Engineer: A leucine near the end of the target, ribosome-binding factor A from Gammaproteobacteria, sits against the first and third helices of our 69-residue minibinder.

The target is: MAFREFTRSDRMSAQILRIVAVVVREEFEYDKELKHVAISDVDVSKDLSIATVYFNTLFPEYHQQALEVLKENAPFIRSIVAKKIRARRVPELRFVYDSSLERGANLEALISKARDSDPGLAEEE

The starting binder is: DLIDRMVDLYEGIDSFSYDTQMIRARALKELAKDAIFSGKYSEESTQAFIALKQVAKLKLLELEYRASQ

Structure prediction before any mutation:
């Protein structure tokens, strides 16, 4: 019998993922920046104050534009989340682009780019 | 350094016991989530952290499935 450990934040993450994926698909289906966006994951902080919402897009070179539209609409999207979940507090939504889910993504290449871009990464532990 | 710590948690993970694999995958996921949340890092580093978080998440799902067999 598998043992599963579900926290309150894990349950809320799953709820928010389902709701936000639907909202982005349905409320923004004609928005030129968001119609090709997919929501890939949600991580809710342990104190339930922030939900980090990861997205990808068919047009990765324009992800910054999609990010800005998502940020502009975050309060609206959050209001729909609030109506659909039964929680005393609804986290603020923070959108983050995620290129790792695209076909051809290469973990070692991403790690290499990270080391090249932040050569002092090791110094700030 | 931070990315080396993340890589070390995952490298060779399949050679450990089930419990140790669980501990390492959870630690990697949380370390990556914290780094992403901090907002301190370049976009390139953030993408690496996101990829490592996803790898940890998939490992945890795999371990849960194996335990259910």
């Amino acid at each position: 019998m598998a043992f599963r450990e579900f926290t309150r934040s894990d349950r809320m993450s799953a709820q928010i993922l389902r709701i936000v994926a639907v909202v982005v698909r349905e409320e923004f289906e004609y928005d030129k920046e968001l119609k090709h966006v997919a929501i890939s994951d949600v991580d809710v902080s342990k104190d339930l104050s922030i939900a980090t919402v990861y997205f990808n897009t068919l047009f990765p070179e324009y992800h910054q534009q999609a990010l800005e539209v998502l940020k502009e609409n975050a309060p609206f999207i959050r209001s729909i989340v609030a109506k659909k979940i039964r929680a005393r507090r609804v986290p603020e939504l923070r959108f983050v682009y995620d290129s790792s889910l695209e076909r051809g993504a290469n973990l070692e290449a991403l790690i290499s780019k990270a080391r090249d871009s932040d050569p002092g990464l090791a110094e700030e532990e | 350094d931070l990315i080396d710590r993340m890589v070390d948690l995952y490298e060779g993970i399949d050679s450990f016991s089930y419990d140790t694999q669980m501990i390492r995958a959870r630690a990697l996921k949380e370390l990556a989530k914290d780094a992403i949340f901090s907002g301190k890092y370049s976009e390139e580093s953030t993408q690496a952290f996101i990829a490592l978080k996803q790898v940890a998440k998939l490992k945890l799902l795999e371990l849960e499935y194996r335990a259910s067999q």

Analyst: That is the target's L121. The binder's third helix also meets the target's hydrophobic L107 and L110 and its acidic D41. All structures and binding effects here are model predictions, so experiments could disagree.

Engineer: What does F37->L/E43->S do to the binder?

Analyst: Predicted binding is essentially unchanged, so the start remains the running best. Helix 2's F37 gives up packing on the target's I50, and helix 3's E43 its hydrogen bond to the target's H63. The pose shifts, and new contacts from binder Q54 to target S40 and N56 may compensate.

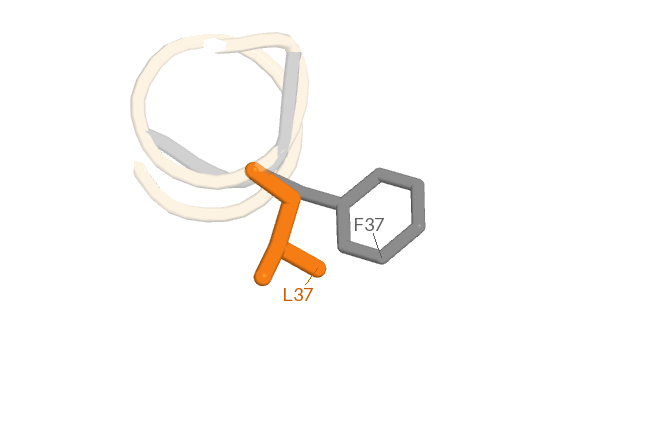
F37->L, with no target residue near enough to draw; close-ups show old side chains gray, new ones orange and target residues blue. In every panel, a dashed line is a polar contact in that particular model; the text goes by what most predictions agree on, which may be fewer bonds.

Engineer: And L2->Q/R26->K/E43->A/L52->E?

Analyst: Predicted affinity is far lower, with no reliable pose. Binder L2 and L52 lie against the target's L121 and L107, so polar replacements plausibly spoil hydrophobic packing.

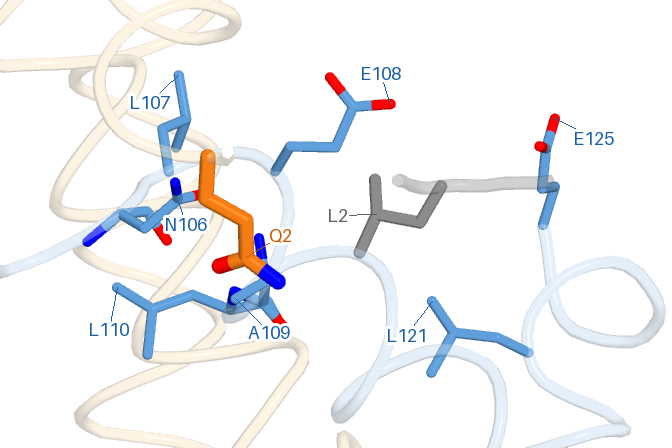
L2->Q near target L107, L110 and L121.

Engineer: How about D4->R/F37->I/K53->H/A67->L?

Analyst: This is predicted to impair binding severely, leaving the placement uncertain. Salt bridges may be the cost: binder D4 pairs with target R115, which arginine would repel, and binder K53 with target D41 and D43, which a mostly neutral histidine serves poorly.

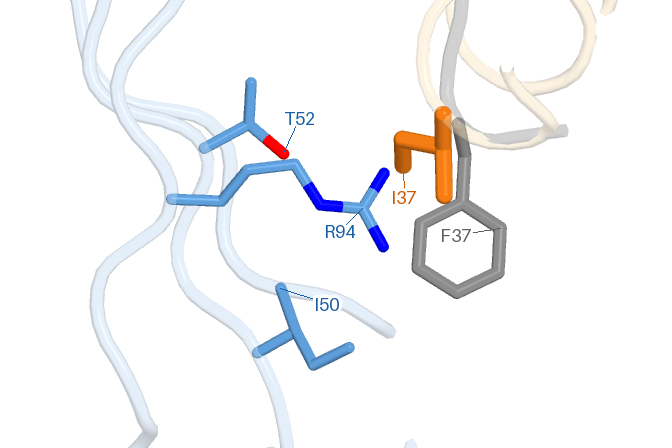
F37->I beside target I50, T52 and R94.

Engineer: What follows from D1->E/F37->Q/S45->G/A51->E?

Analyst: Predicted binding is reduced, and no pose is dependable. Glycine removes the hydroxyl linking binder S45 to target D118, while glutamate at 51 brings charge near the target's L107 and L110. Either could hurt.

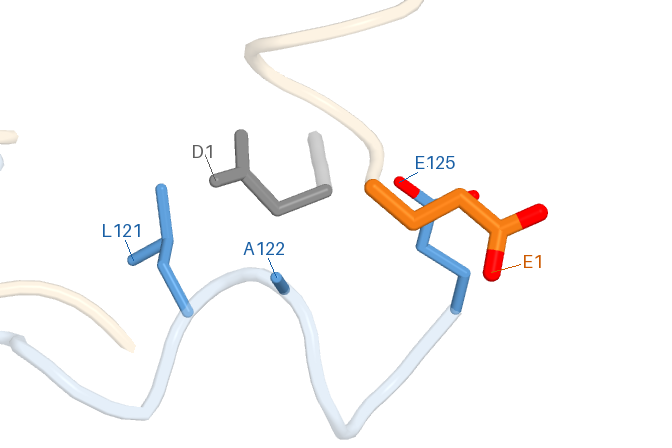
D1->E near target L121, A122 and E125.

Engineer: And E30->W/S45->Y/A48->S/I50->H?

Analyst: Predicted affinity is much lower, without a settled pose. Tyrosine may be too large to keep serine's hydrogen bond to target D118. Binder A48 and I50, which rest on target L110 and Y54, also turn polar.

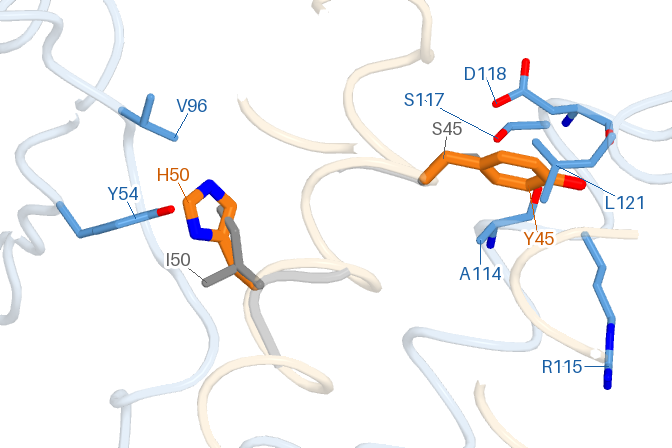
S45->Y and I50->H with target Y54, A114 and D118.

Engineer: What about D4->E/Y41->W/A48->H/A67->G?

Analyst: The step is predicted to impair binding, and the docking is unclear. Position 4 keeps its charge, but larger side chains may crowd the places where binder Y41 meets target L121 and binder A48 meets target L110.

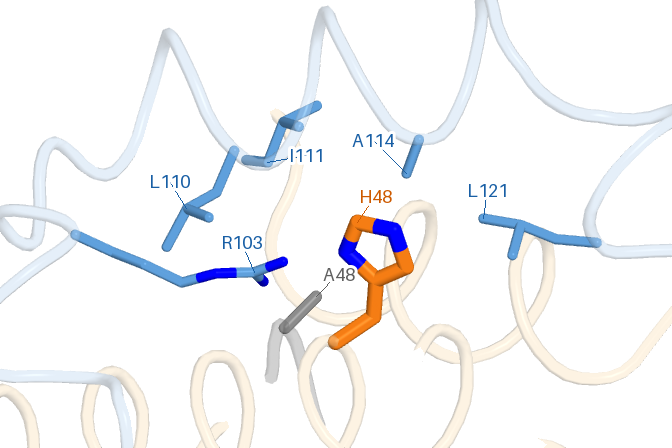
A48->H among target L110, I111 and A114.

Engineer: And D1->N/I3->L?

Analyst: Predicted binding is improved, making this the running best. In helix 1, leucine keeps isoleucine's contacts with target I111 and L121 and adds A114 and R115, while position 1 lets go of target A122. Leucine's shape may fit better, though the changes aren't separated.

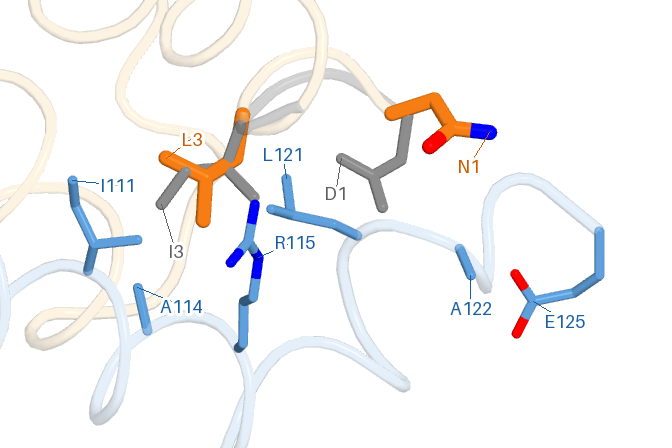
I3->L and D1->N near target I111, R115 and L121.

Engineer: How does S45->D/A48->G/I50->V/L52->I fare?

Analyst: Predicted affinity is lower, with the pose in doubt. Glycine and valine offer less surface to target L110 and Y54, and all the replacements at 48, 50 and 52 favor helices less, which could loosen helix 3.

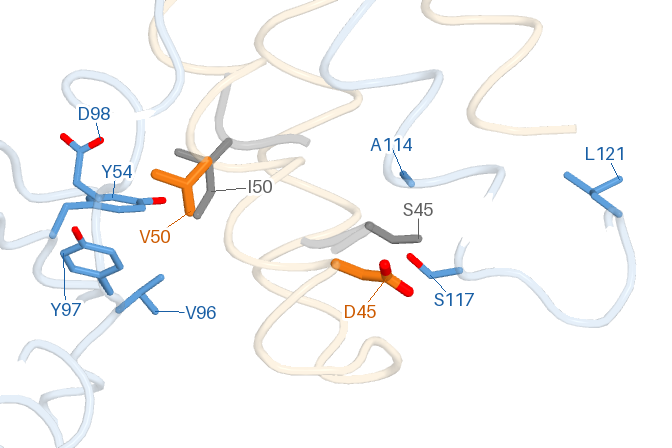
I50->V and S45->D near target Y54, D98 and S117.

Engineer: And I36->V/S45->Q/A48->F/K53->P?

Analyst: Predicted binding is sharply reduced, and no convincing pose emerges. Proline removes the salt bridges to target D41 and D43 and probably kinks helix 3. The bulkier residues at 45 and 48 may also clash.

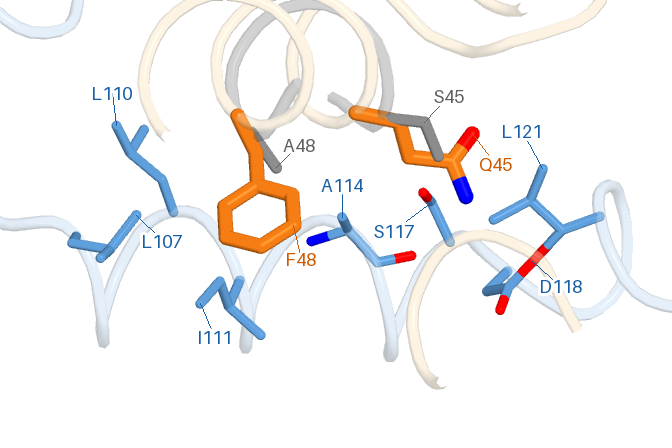
S45->Q and A48->F beside target L110, A114 and S117.

Engineer: What happens with I50->F/Q54->R?

Analyst: Predicted affinity is far lower, and the arrangement is unresolved. Binder I50 nestles against target Y54 and D98, and binder Q54 hydrogen-bonds to that same aspartate. Arginine could suit its charge, so the combined bulk may be the trouble.

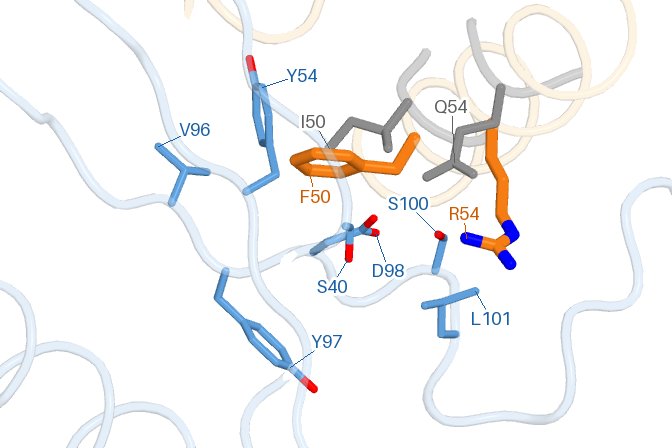
I50->F and Q54->R with target S40, Y54 and D98.

Engineer: And L3->I/M6->F/A51->G/L52->Y?

Analyst: These are predicted to impair binding. Restoring isoleucine at 3 loses target A114 and R115, and the new F6 finds no lasting partner. Tyrosine at 52 adds target I111 to L107, but the lost packing or a helix-weakening glycine may outweigh that.

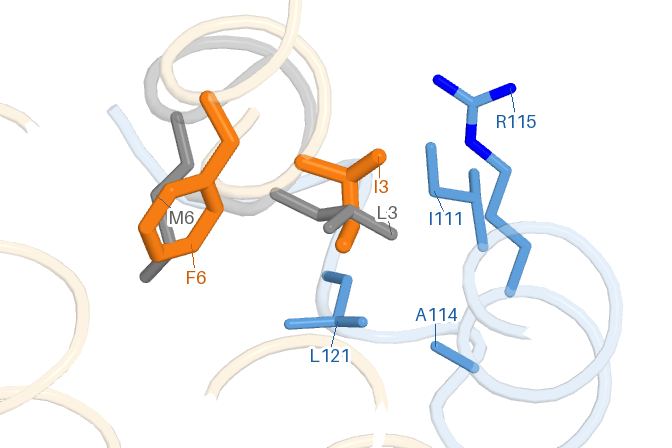
L3->I and M6->F near target I111, A114 and R115.

Engineer: What about F37->A/G39->F/I50->K/K53->R?

Analyst: Predicted binding is greatly improved, and this becomes the running best. The pose shifts, with helix 2 releasing target I50, D43 and Y54. Binder K50 leaves target Y54 and D98 to form a salt bridge with D41. Binder R53 pairs with that aspartate too and hydrogen-bonds to the target's S40 backbone, while the loop's new F39 lies against target F6. Charge pairing and aromatic packing probably both contribute, but neither is isolated.

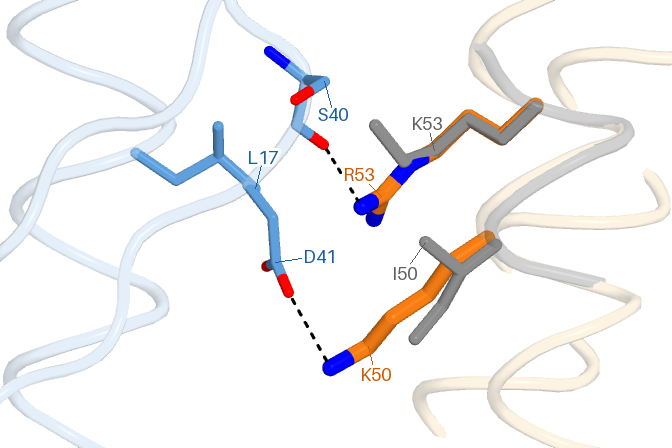
K53->R and I50->K with target L17, S40 and D41.

Engineer: And L3->Y/F39->Y/K50->D/L52->K?

Analyst: Predicted affinity is drastically lower, with no trustworthy pose. Aspartate at 50 would repel target D41, and lysine at 52 puts charge against target L107. Tyrosines at 3 and 39 also bring hydroxyls to hydrophobic contacts.

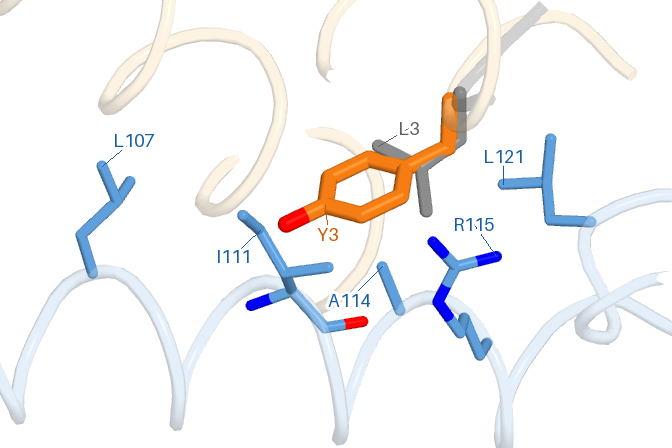
L3->Y beside target I111, R115 and L121.

Engineer: How about N1->Y/A48->K/Q54->E/K57->R?

Analyst: Predicted binding is strongly reduced, leaving the pose undetermined. Glutamate cannot donate the hydrogen bond that binder Q54 makes to the target's A38 backbone, and lysine at 48 seems too long and charged for the spot against target L110.

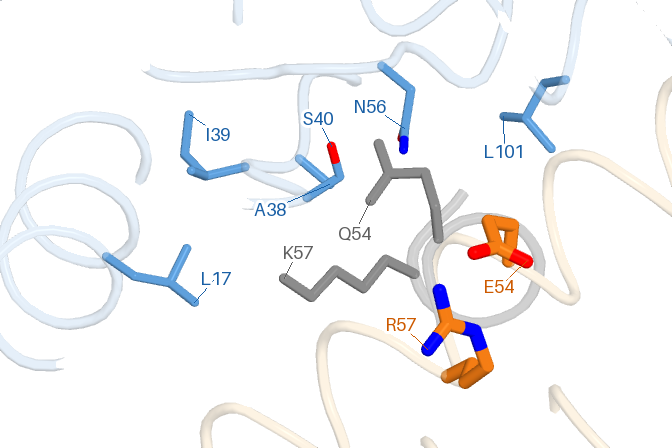
Q54->E and K57->R near target A38, I39 and N56.

Engineer: And N1->R/Y41->F/E44->H/Y65->F?

Analyst: Predicted affinity is lower. Arginine at 1 loses asparagine's hydrogen bonds to target A122 and E124, and the ring at 41 moves from target D118 and L121 to E123. Weaker hold on that tail may explain it, since position 44 gains target S117 and position 65 keeps target H36, L58 and F59.

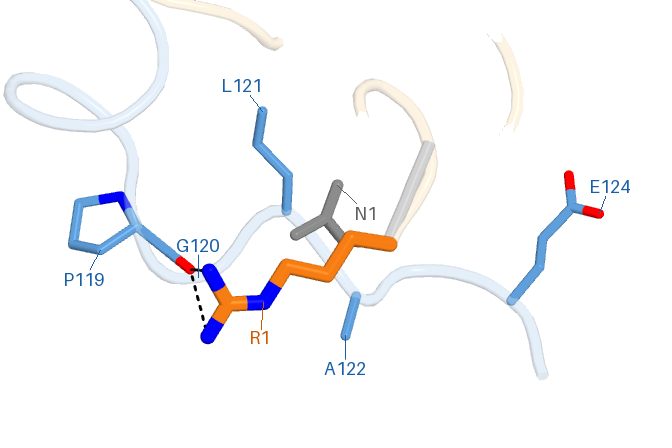
N1->R near target L121, A122 and E124.

Engineer: What does L2->I/L52->F/Q54->N/V55->L give?

Analyst: It is predicted to improve binding and becomes the running best. Binder F52 now covers target I111 as well as L107, and binder L55 reaches target L107 as well as L101. The shorter N54 hydrogen-bonds to the target's S40 backbone instead of A38 and N56, while position 2 still only grazes target L121. Fuller hydrophobic packing is a plausible cause, although binder L3 loses target I111 and tyrosine made the same contacts at 52 in a step with lower predicted affinity.

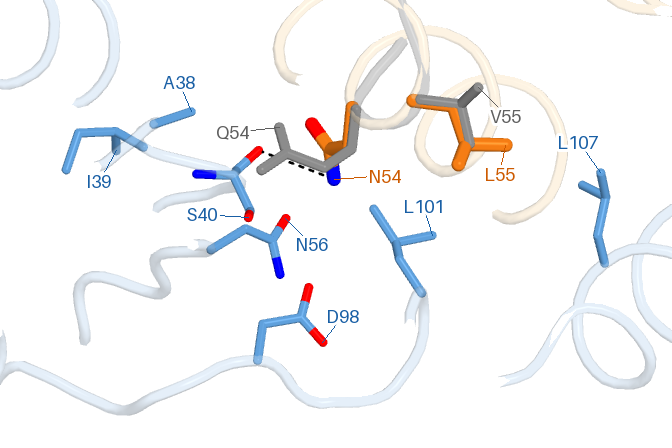
Q54->N and V55->L with target S40, L101 and L107.

Engineer: And Y10->H/Q47->R?

Analyst: Predicted binding is about the same, so neither change is kept. Histidine in helix 1 only brushes target L107, where tyrosine sits against it, and position 47 hardly reaches target L110 either way. Both look peripheral.

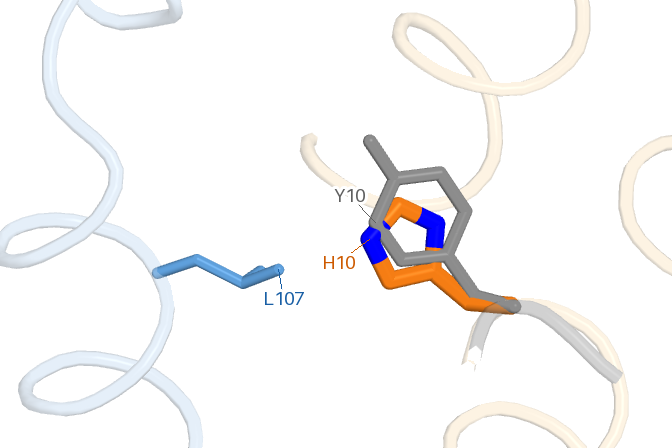
Y10->H beside target L107.

Engineer: Which design comes out best overall?

Analyst: The one combining D1->N/I3->L, F37->A/G39->F/I50->K/K53->R and L2->I/L52->F/Q54->N/V55->L. Its predicted binding is greatly improved over the start, and its modelled interface is confident.

Its sequence is: NILDRMVDLYEGIDSFSYDTQMIRARALKELAKDAIASFKYSEESTQAFKAFRNLAKLKLLELEYRASQ

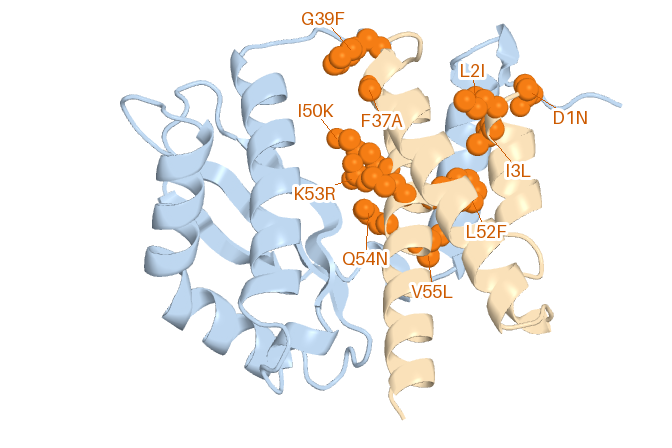
The final complex, target pale blue and binder pale orange, with side chains that differ from the start as orange spheres.

Engineer: So what does this target want from a binder?

Analyst: The predictions favor hydrophobic side chains at binder positions 3, 49, 52 and 55, covering target L101, L107, I111 and L121, with a small alanine at 48 against target L110. They favor positive residues at 50 and 53 for target D41, and hydrogen-bond donors at 54 and 57 for the neighboring backbone. Serines at 42 and 45 serve target S117 and D118, asparagine at 1 holds the target's tail, and acids at 4 and 64 pair with target R115 and R25. Aromatic rings suit 39, 41 and 65, against target F6, L121 and F59 respectively.

They disfavor charge against the target's leucines, acid facing its D41, bulk at binder 45 or 48, and proline or glycine within helix 3. Because every step combines changes, these preferences remain inferences.